The surface this binder covers is strongly basic: a helix studded with arginines, flanked by loops that bring more arginines, a proline and a few polar residues. It belongs to a bacterial mannose-1-phosphate guanyltransferase, and the sequence shown may be only one domain of it. The binder is a nanobody, a single antibody domain that reaches its target mainly through three loops, CDR1, CDR2 and CDR3. Structures and binding outcomes alike are computed from predicted interfaces; nothing here has been measured.

Target sequence: MDAVILAGGLGERLRPLTKIIPKPLLPVGERSVLEITLLGLKRSGVRRVFVALNYQSELFKAFLGDGSRWGLQVECSVEDIPLGTAGPLRLFATRLRRPFVVINGDILTNLDFRQLVRYHRRMQAWLTVVTKEIVLPLRYGVVTADGGYIRCVEEKPNLCAEVVAGIYACNPQVFDYIPERTYYTMPELIQRLLAEGKPVAQFPLHDYWLDIGQMEDYERAQELYVKGAFREVLESDGT

Starting nanobody: QVQLQESGGGLVQPGGSLRLSCAASGTTVSDSDLGWYRQAPGKERELVASIDYDGLTDYAESVEGRFTISRDNVKNTLYLQMNSLKPEDTAMYYCRDFNTGSWGQGTQVTVSS

Modelled complex:
Amino acid sequence: MDAVILAGGLGERLRPLTKIIPKPLLPVGERSVLEITLLGLKRSGVRRVFVALNYQSELFKAFLGDGSRWGLQVECSVEDIPLGTAGPLRLFATRLRRPFVVINGDILTNLDFRQLVRYHRRMQAWLTVVTKEIVLPLRYGVVTADGGYIRCVEEKPNLCAEVVAGIYACNPQVFDYIPERTYYTMPELIQRLLAEGKPVAQFPLHDYWLDIGQMEDYERAQELYVKGAFREVLESDGT
Amino acid sequence: QVQLQESGGGLVQPGGSLRLSCAASGTTVSDSDLGWYRQAPGKERELVASIDYDGLTDYAESVEGRFTISRDNVKNTLYLQMNSLKPEDTAMYYCRDFNTGSWGQGTQVTVSS
């Protein structure tokens, strides 16, 4: 099984920390975010990992080497222009001739990617999008009105939404729908595949998932690590 | 152009065995992720077994322990060994190349007393 890690973000919301260290290389306990991801991929039966780089690519290359430290084959590609969240996949189109998994470099999870690929095949999908339910507490009463009259008030409700989790399973045919050397996002790819009548499946994630977007998320990642959220993933590093 | 040709289906009694074959051309079985699907009358096509290019296998719960997926890289052929067959295994069986999304034409398996 092949995998792609998208590690091209600037980390603006985690400044000044990310002026020195890119988000995937930030430590969570004794491991980097990227290392936890690599170990999770290895545990899931991944052998080849392709890493899309932009910002601070030399630091990533030094950390990753050829991937033999984790029993993996790691290959990097550096985008010379911003390509978005789907555009970088096109860099590996000649190398990825089989179904593959994709994960954003700032995502922490204990997902078993083999289960994702099994689901992708069962659904006969071209693209399977991992989704996560998020709960956003509102601090206000929320009204529903009809004809200028209030019909309902809900005090401090939770908004629930199913969001794109930054994890995917892809068939190689999706490359025909990703323009070369063009900024292109995963939502744009999803929308294009749907418009073309191609099957896009949803994989609802119930495992641990954290998108490290702000310092609060980074702090929560440390708490999850201490609680043993990634114990099984880390045990695959039995060197 | 990928072409997949299934064979080895037929009529068998409950508890019997069959081996399905899928001869591939235009693709290399050793470099492909491959699978077997089946479609019973009035049902959707379902994944039965798969094998990755590196030899990792997966099975549907309904067939685990009874079916074995394998390949012969010299003959460029995918196999499904089906043991302890049940009436519920009656279906049209298809091989698929996951690399290209190509399907074979199918072979009928009928398990009947």

Residues are numbered sequentially along each chain, not by an antibody scheme. In the starting model, the binder's acidic residues D31, D33, D52 and D58 pair with arginines on the target, while F98 and N99 in CDR3 cover the loop at R97, R98 and P99. Each variant below is compared with the baseline, the best design so far, and replaces it only if predicted to bind better.

The first edit is F98Y, in CDR3. In the starting design, F98 packs against the target's P99 and R121. Relative to the baseline, F98Y probably binds better, by prediction, and it is carried forward. Y98 keeps the same two packing partners, while the framework residue W103 loses its packing on the target's Q124. The listed contacts don't explain the gain. One inference is that tyrosine keeps the aromatic ring and adds a polar hydroxyl, which suits a surface this polar.

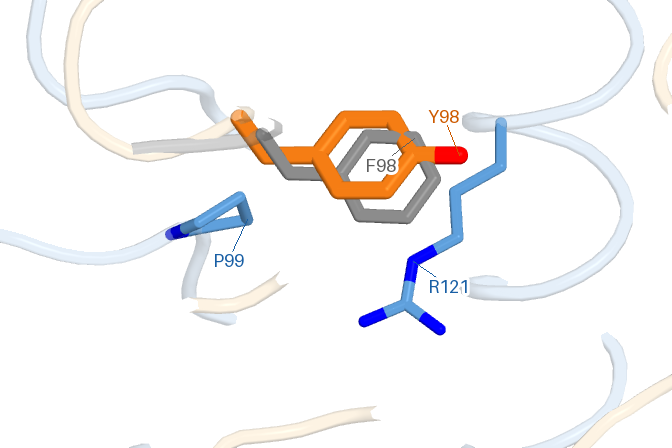
Close-up of F98Y, with the old side chain in gray, the new one in orange and the target's P99 and R121 in blue. Here and below, any dashes link polar atoms that lie close in one sampled model; the description keeps to bonds found in a majority of the models.

Next comes D33N, in CDR1. D33 packs on the target's R98 and P99 and forms a salt bridge with R121. The D33N variant looks like a much worse binder than the baseline in the prediction, so D33 stays. The model doesn't settle on a reliable placement for this variant, so its new contacts can't be read. Asparagine is close to aspartate in size but carries no charge, so the likely loss is the attraction to R121.

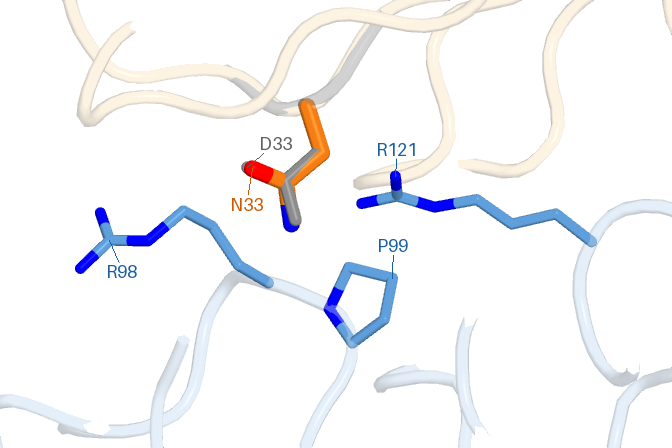
Close-up of D33N, laid onto the earlier design's pose, with the target's R98, P99 and R121.

The edit L56Y is in CDR2, where L56 packs on the target's R114. For L56Y, the predicted binding call is improved relative to the baseline, and the edit is kept. Y56 still packs on R114, and the nearby D52 now shows a salt bridge with R121. A plausible reason is that an aromatic ring with a polar end lies against an arginine more favorably than a purely greasy leucine does.

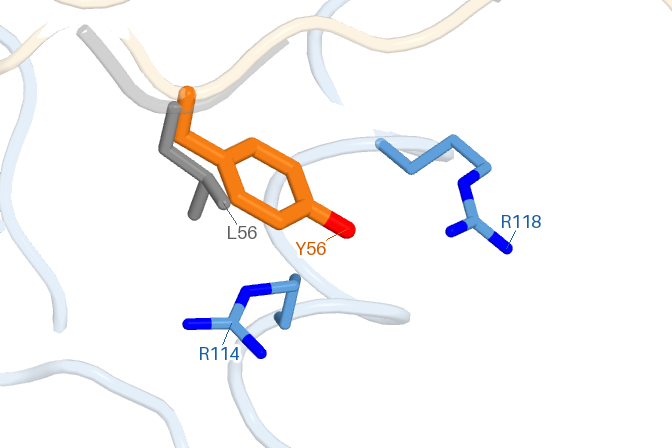
Close-up of L56Y, with the target's R114 and R118.

N99V returns to CDR3. The side chain of N99 hydrogen-bonds to the backbone of the target's R97, its backbone bonds to Q173, and the residue packs on R97 and R98. Relative to the baseline, N99V probably binds much worse, according to the prediction, and N99 is retained. No dependable arrangement comes out for the variant. Valine's side chain can't form hydrogen bonds, so the link to R97 would be lost, which may be the main cost.

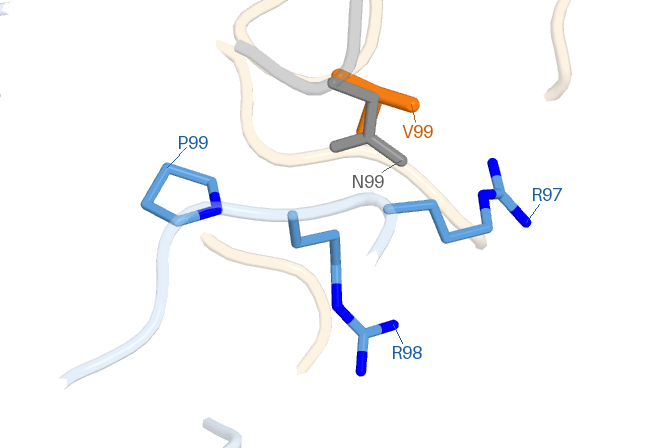
Close-up of N99V, with the target's R97, R98 and P99.

D54Y tests the tip of CDR2. D54 packs on the target's R47 and forms a salt bridge with it. The D54Y variant looks like neither a better nor a worse binder than the baseline, as modelled, so the baseline is unchanged. Y54 packs on M1 and R47 and hydrogen-bonds to the target's D2, while D52 gains a hydrogen bond to the backbone of M1. Against that, the salt bridges from D31 to R98 and from D52 to R121 disappear, along with D54's own. New contacts and lost charge pairs seem roughly to offset each other.

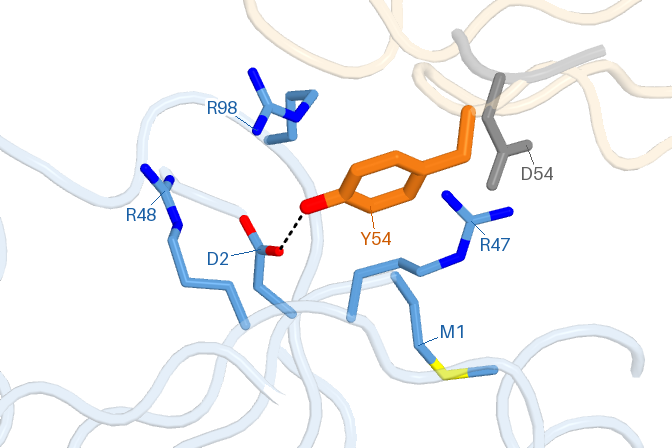
Close-up of D54Y, with the target's M1, D2, R47, R48 and R98.

Y98I revisits the first position. Y98 packs on the target's P99 and R121. For Y98I, the predicted binding call is strongly weakened relative to the baseline, and Y98 remains. The variant has no trustworthy pose from which to list contacts. Isoleucine is hydrophobic but has neither ring nor hydroxyl, so it probably makes a poorer partner for proline and arginine together.

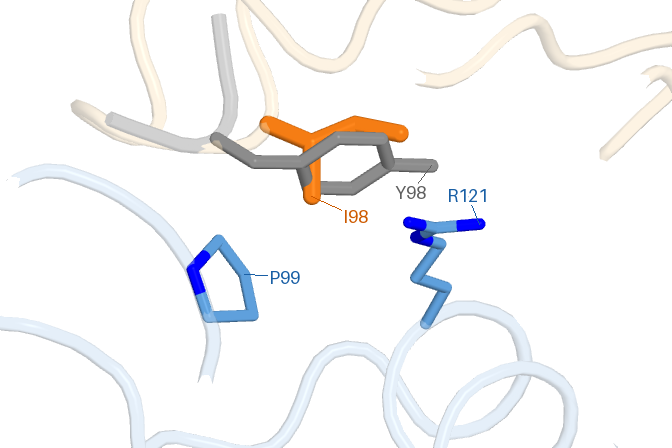
Close-up of Y98I, with the target's P99 and R121.

Y53W swaps one aromatic residue for a larger one in CDR2. Y53 packs on the target's R98. Relative to the baseline, Y53W probably binds much worse, by prediction, and it is set aside. W53 still packs on R98, so the listed contacts don't account for the size of the drop. Tryptophan's extra bulk, or the loss of tyrosine's hydroxyl, may be poorly tolerated here, but this variant can't separate the two.

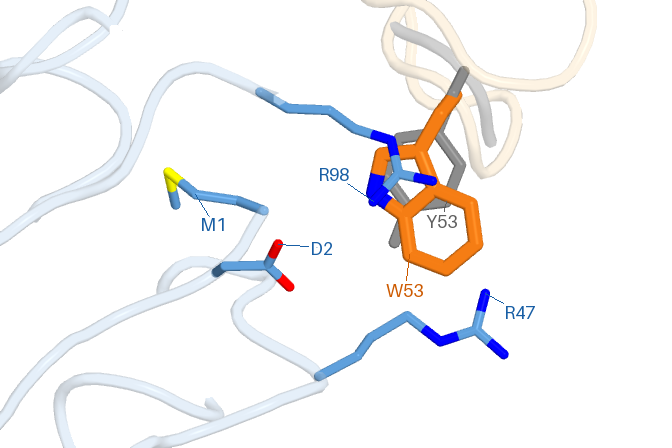
Close-up of Y53W, with the target's M1, D2, R47 and R98.

D52E keeps the negative charge in CDR2 but lengthens the side chain. D52 forms a salt bridge with the target's R121. The D52E variant looks like a better binder than the baseline in the prediction, and becomes the new baseline. E52 forms salt bridges with both R114 and R121, and the backbone of Y98 gains a hydrogen bond to Q173. The longer acidic side chain probably helps by reaching a second arginine.

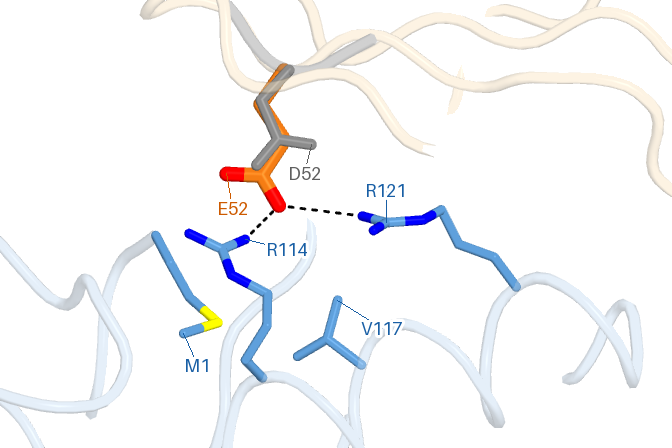
Close-up of D52E, with the target's M1, R114, V117 and R121.

D31N removes a charge from CDR1. D31 forms a salt bridge with the target's R98, and its backbone hydrogen-bonds to the same residue. For D31N, the predicted binding call is unchanged relative to the baseline, so D31 stays in place. N31 makes only marginal contact with R98. Since both listed interactions vanish at no clear predicted cost, the charge at this position seems to contribute little, at least when a polar residue replaces it.

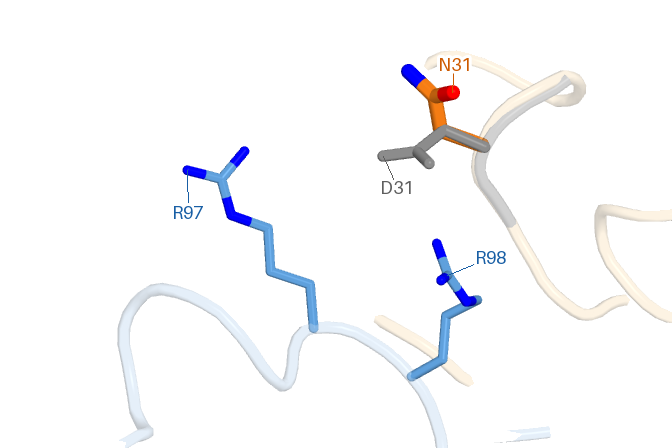
Close-up of D31N, with the target's R97 and R98.

Y98M puts a long, flexible side chain at the CDR3 position. Y98 now packs on the target's P99 and R121 and also hydrogen-bonds to Q173 through its backbone. Relative to the baseline, Y98M probably binds much worse, as computed, and is not adopted. Its placement is too uncertain to compare contacts. Methionine, like isoleucine, is hydrophobic without being aromatic, which again points to the ring as something this position needs.

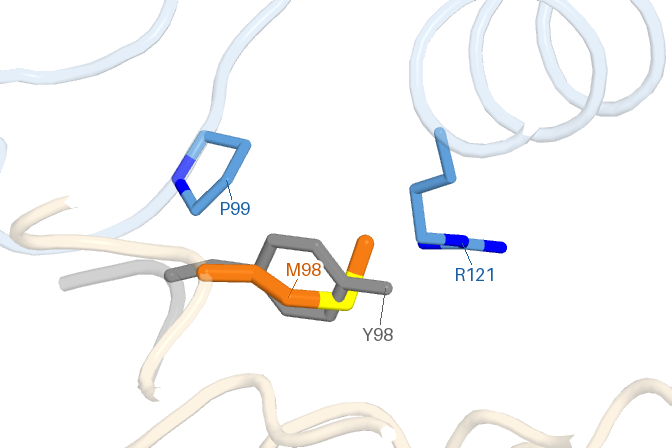
Close-up of Y98M, laid onto the earlier design's pose, with the target's P99 and R121.

S50R places a large, positively charged side chain in CDR2. The small S50 packs on the target's R121 and hydrogen-bonds to it. The S50R variant looks like a much worse binder than the baseline, by prediction, so S50 is kept. The model gives no reliable interface for it. The likely reason is repulsion: arginine brings positive charge to a patch already crowded with it, and adds bulk where serine had little.

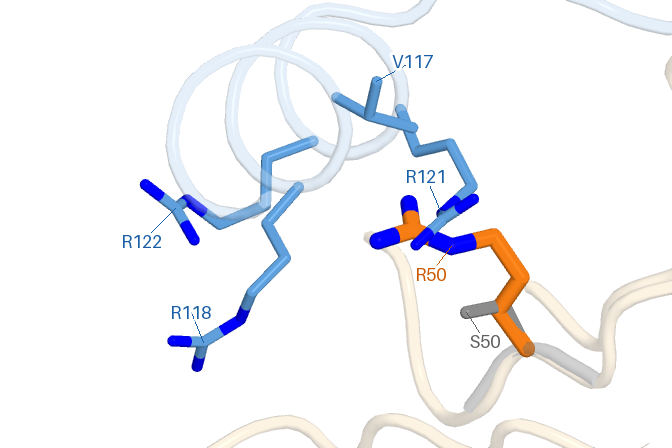
Close-up of S50R, laid onto the earlier design's pose, with the target's V117, R118, R121 and R122.

E52Y asks whether an aromatic residue can stand in for the acid at position 52. E52 forms salt bridges with the target's R114 and R121. For E52Y, the predicted binding call is strongly weakened relative to the baseline, and E52 remains. Again, the predicted pose is too unsure to supply contacts. Tyrosine is neutral at ordinary pH, so it can't replace the charge pairing with two arginines, and that probably matters most.

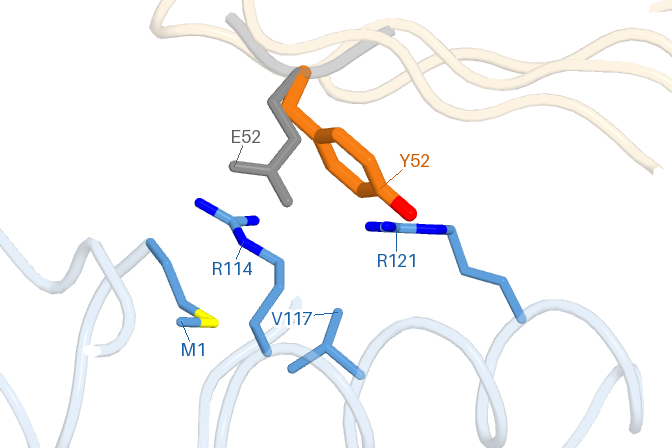
Close-up of E52Y, laid onto the earlier design's pose, with the target's M1, R114, V117 and R121.

D31L goes back to CDR1 with a greasy side chain. D31 has its salt bridge and backbone hydrogen bond to the target's R98. Relative to the baseline, D31L probably binds worse, according to the prediction, and it goes no further. L31 has little more than a glancing contact with R98, much as N31 did. Because asparagine was predicted to cost nothing clear, the problem is probably leucine's hydrophobic character beside an arginine, more than the missing charge alone.

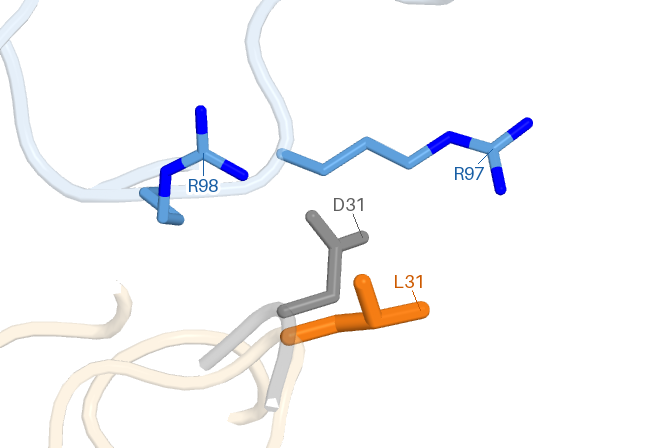
Close-up of D31L, with the target's R97 and R98.

D58S shortens and neutralizes a CDR2 residue. D58 packs on the target's R118 and forms a salt bridge with it. The D58S variant looks like a much worse binder than the baseline, as modelled, and D58 stays. S58 still hydrogen-bonds to R118, and W103 packs on Q124, but neither appears to compensate. A neutral hydrogen bond is probably a weak substitute for a charge pair here.

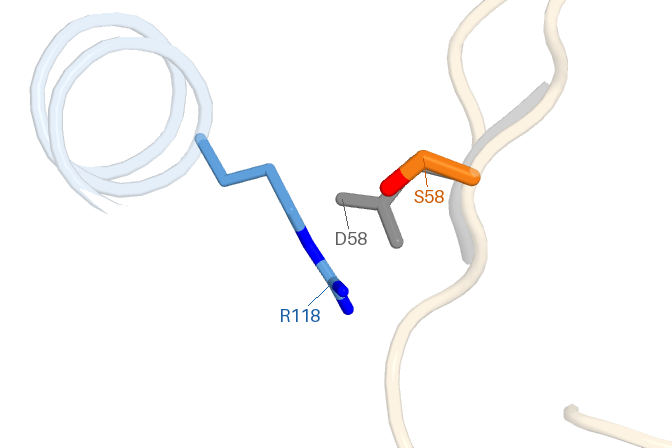
Close-up of D58S, with the target's R118.

Y98F restores the original phenylalanine in the current baseline. Y98 packs on the target's P99 and R121, with its backbone hydrogen-bonded to Q173. For Y98F, the predicted binding call is strongly weakened relative to the baseline, so Y98 is retained. F98 keeps the packing, and W103 packs on Q124, but the backbone bonds from positions 98 and 99 to Q173 are gone, as is a hydrogen bond from R45 to Q124. The ring alone is evidently not enough in the prediction; the hydroxyl seems to help, though the contacts don't show how.

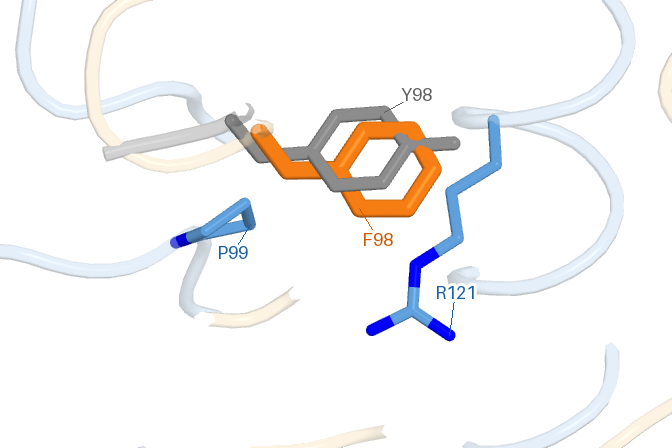
Close-up of Y98F, with the target's P99 and R121.

The overall best design therefore carries F98Y, L56Y and D52E, and is predicted to bind far better than the starting nanobody.

Final nanobody: QVQLQESGGGLVQPGGSLRLSCAASGTTVSDSDLGWYRQAPGKERELVASIEYDGYTDYAESVEGRFTISRDNVKNTLYLQMNSLKPEDTAMYYCRDYNTGSWGQGTQVTVSS

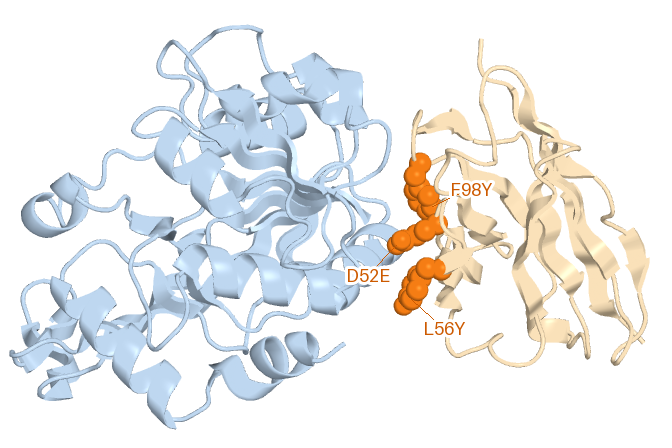
The whole final complex, with the target in pale blue, the binder in pale orange and the side chains that differ from the start as orange spheres.

What the predictions favor for this target is, above all, well-placed negative charge. Position 52 wants an acid, and glutamate, which pairs with R114 and R121, is preferred to aspartate; tyrosine fails there. Aspartate is also favored at 33, near R121, and at 58, facing R118. Charge matters less at the edges: 31 tolerates asparagine but not leucine, and 54 accepts tyrosine as readily as aspartate.

The second need is for tyrosine in particular places. At 98, against P99 and R121, it is predicted to surpass phenylalanine, isoleucine and methionine. At 56, beside R114, it is favored over leucine, and at 53, over R98, it is favored over tryptophan. Position 99 wants asparagine, whose side chain holds the backbone of R97, and position 50 wants something small and uncharged like serine. The things to avoid are added positive charge facing the arginines, greasy side chains in place of polar ones, and the assumption that keeping a contact keeps the predicted binding: W53 and F98 both kept their packing and still fared much worse.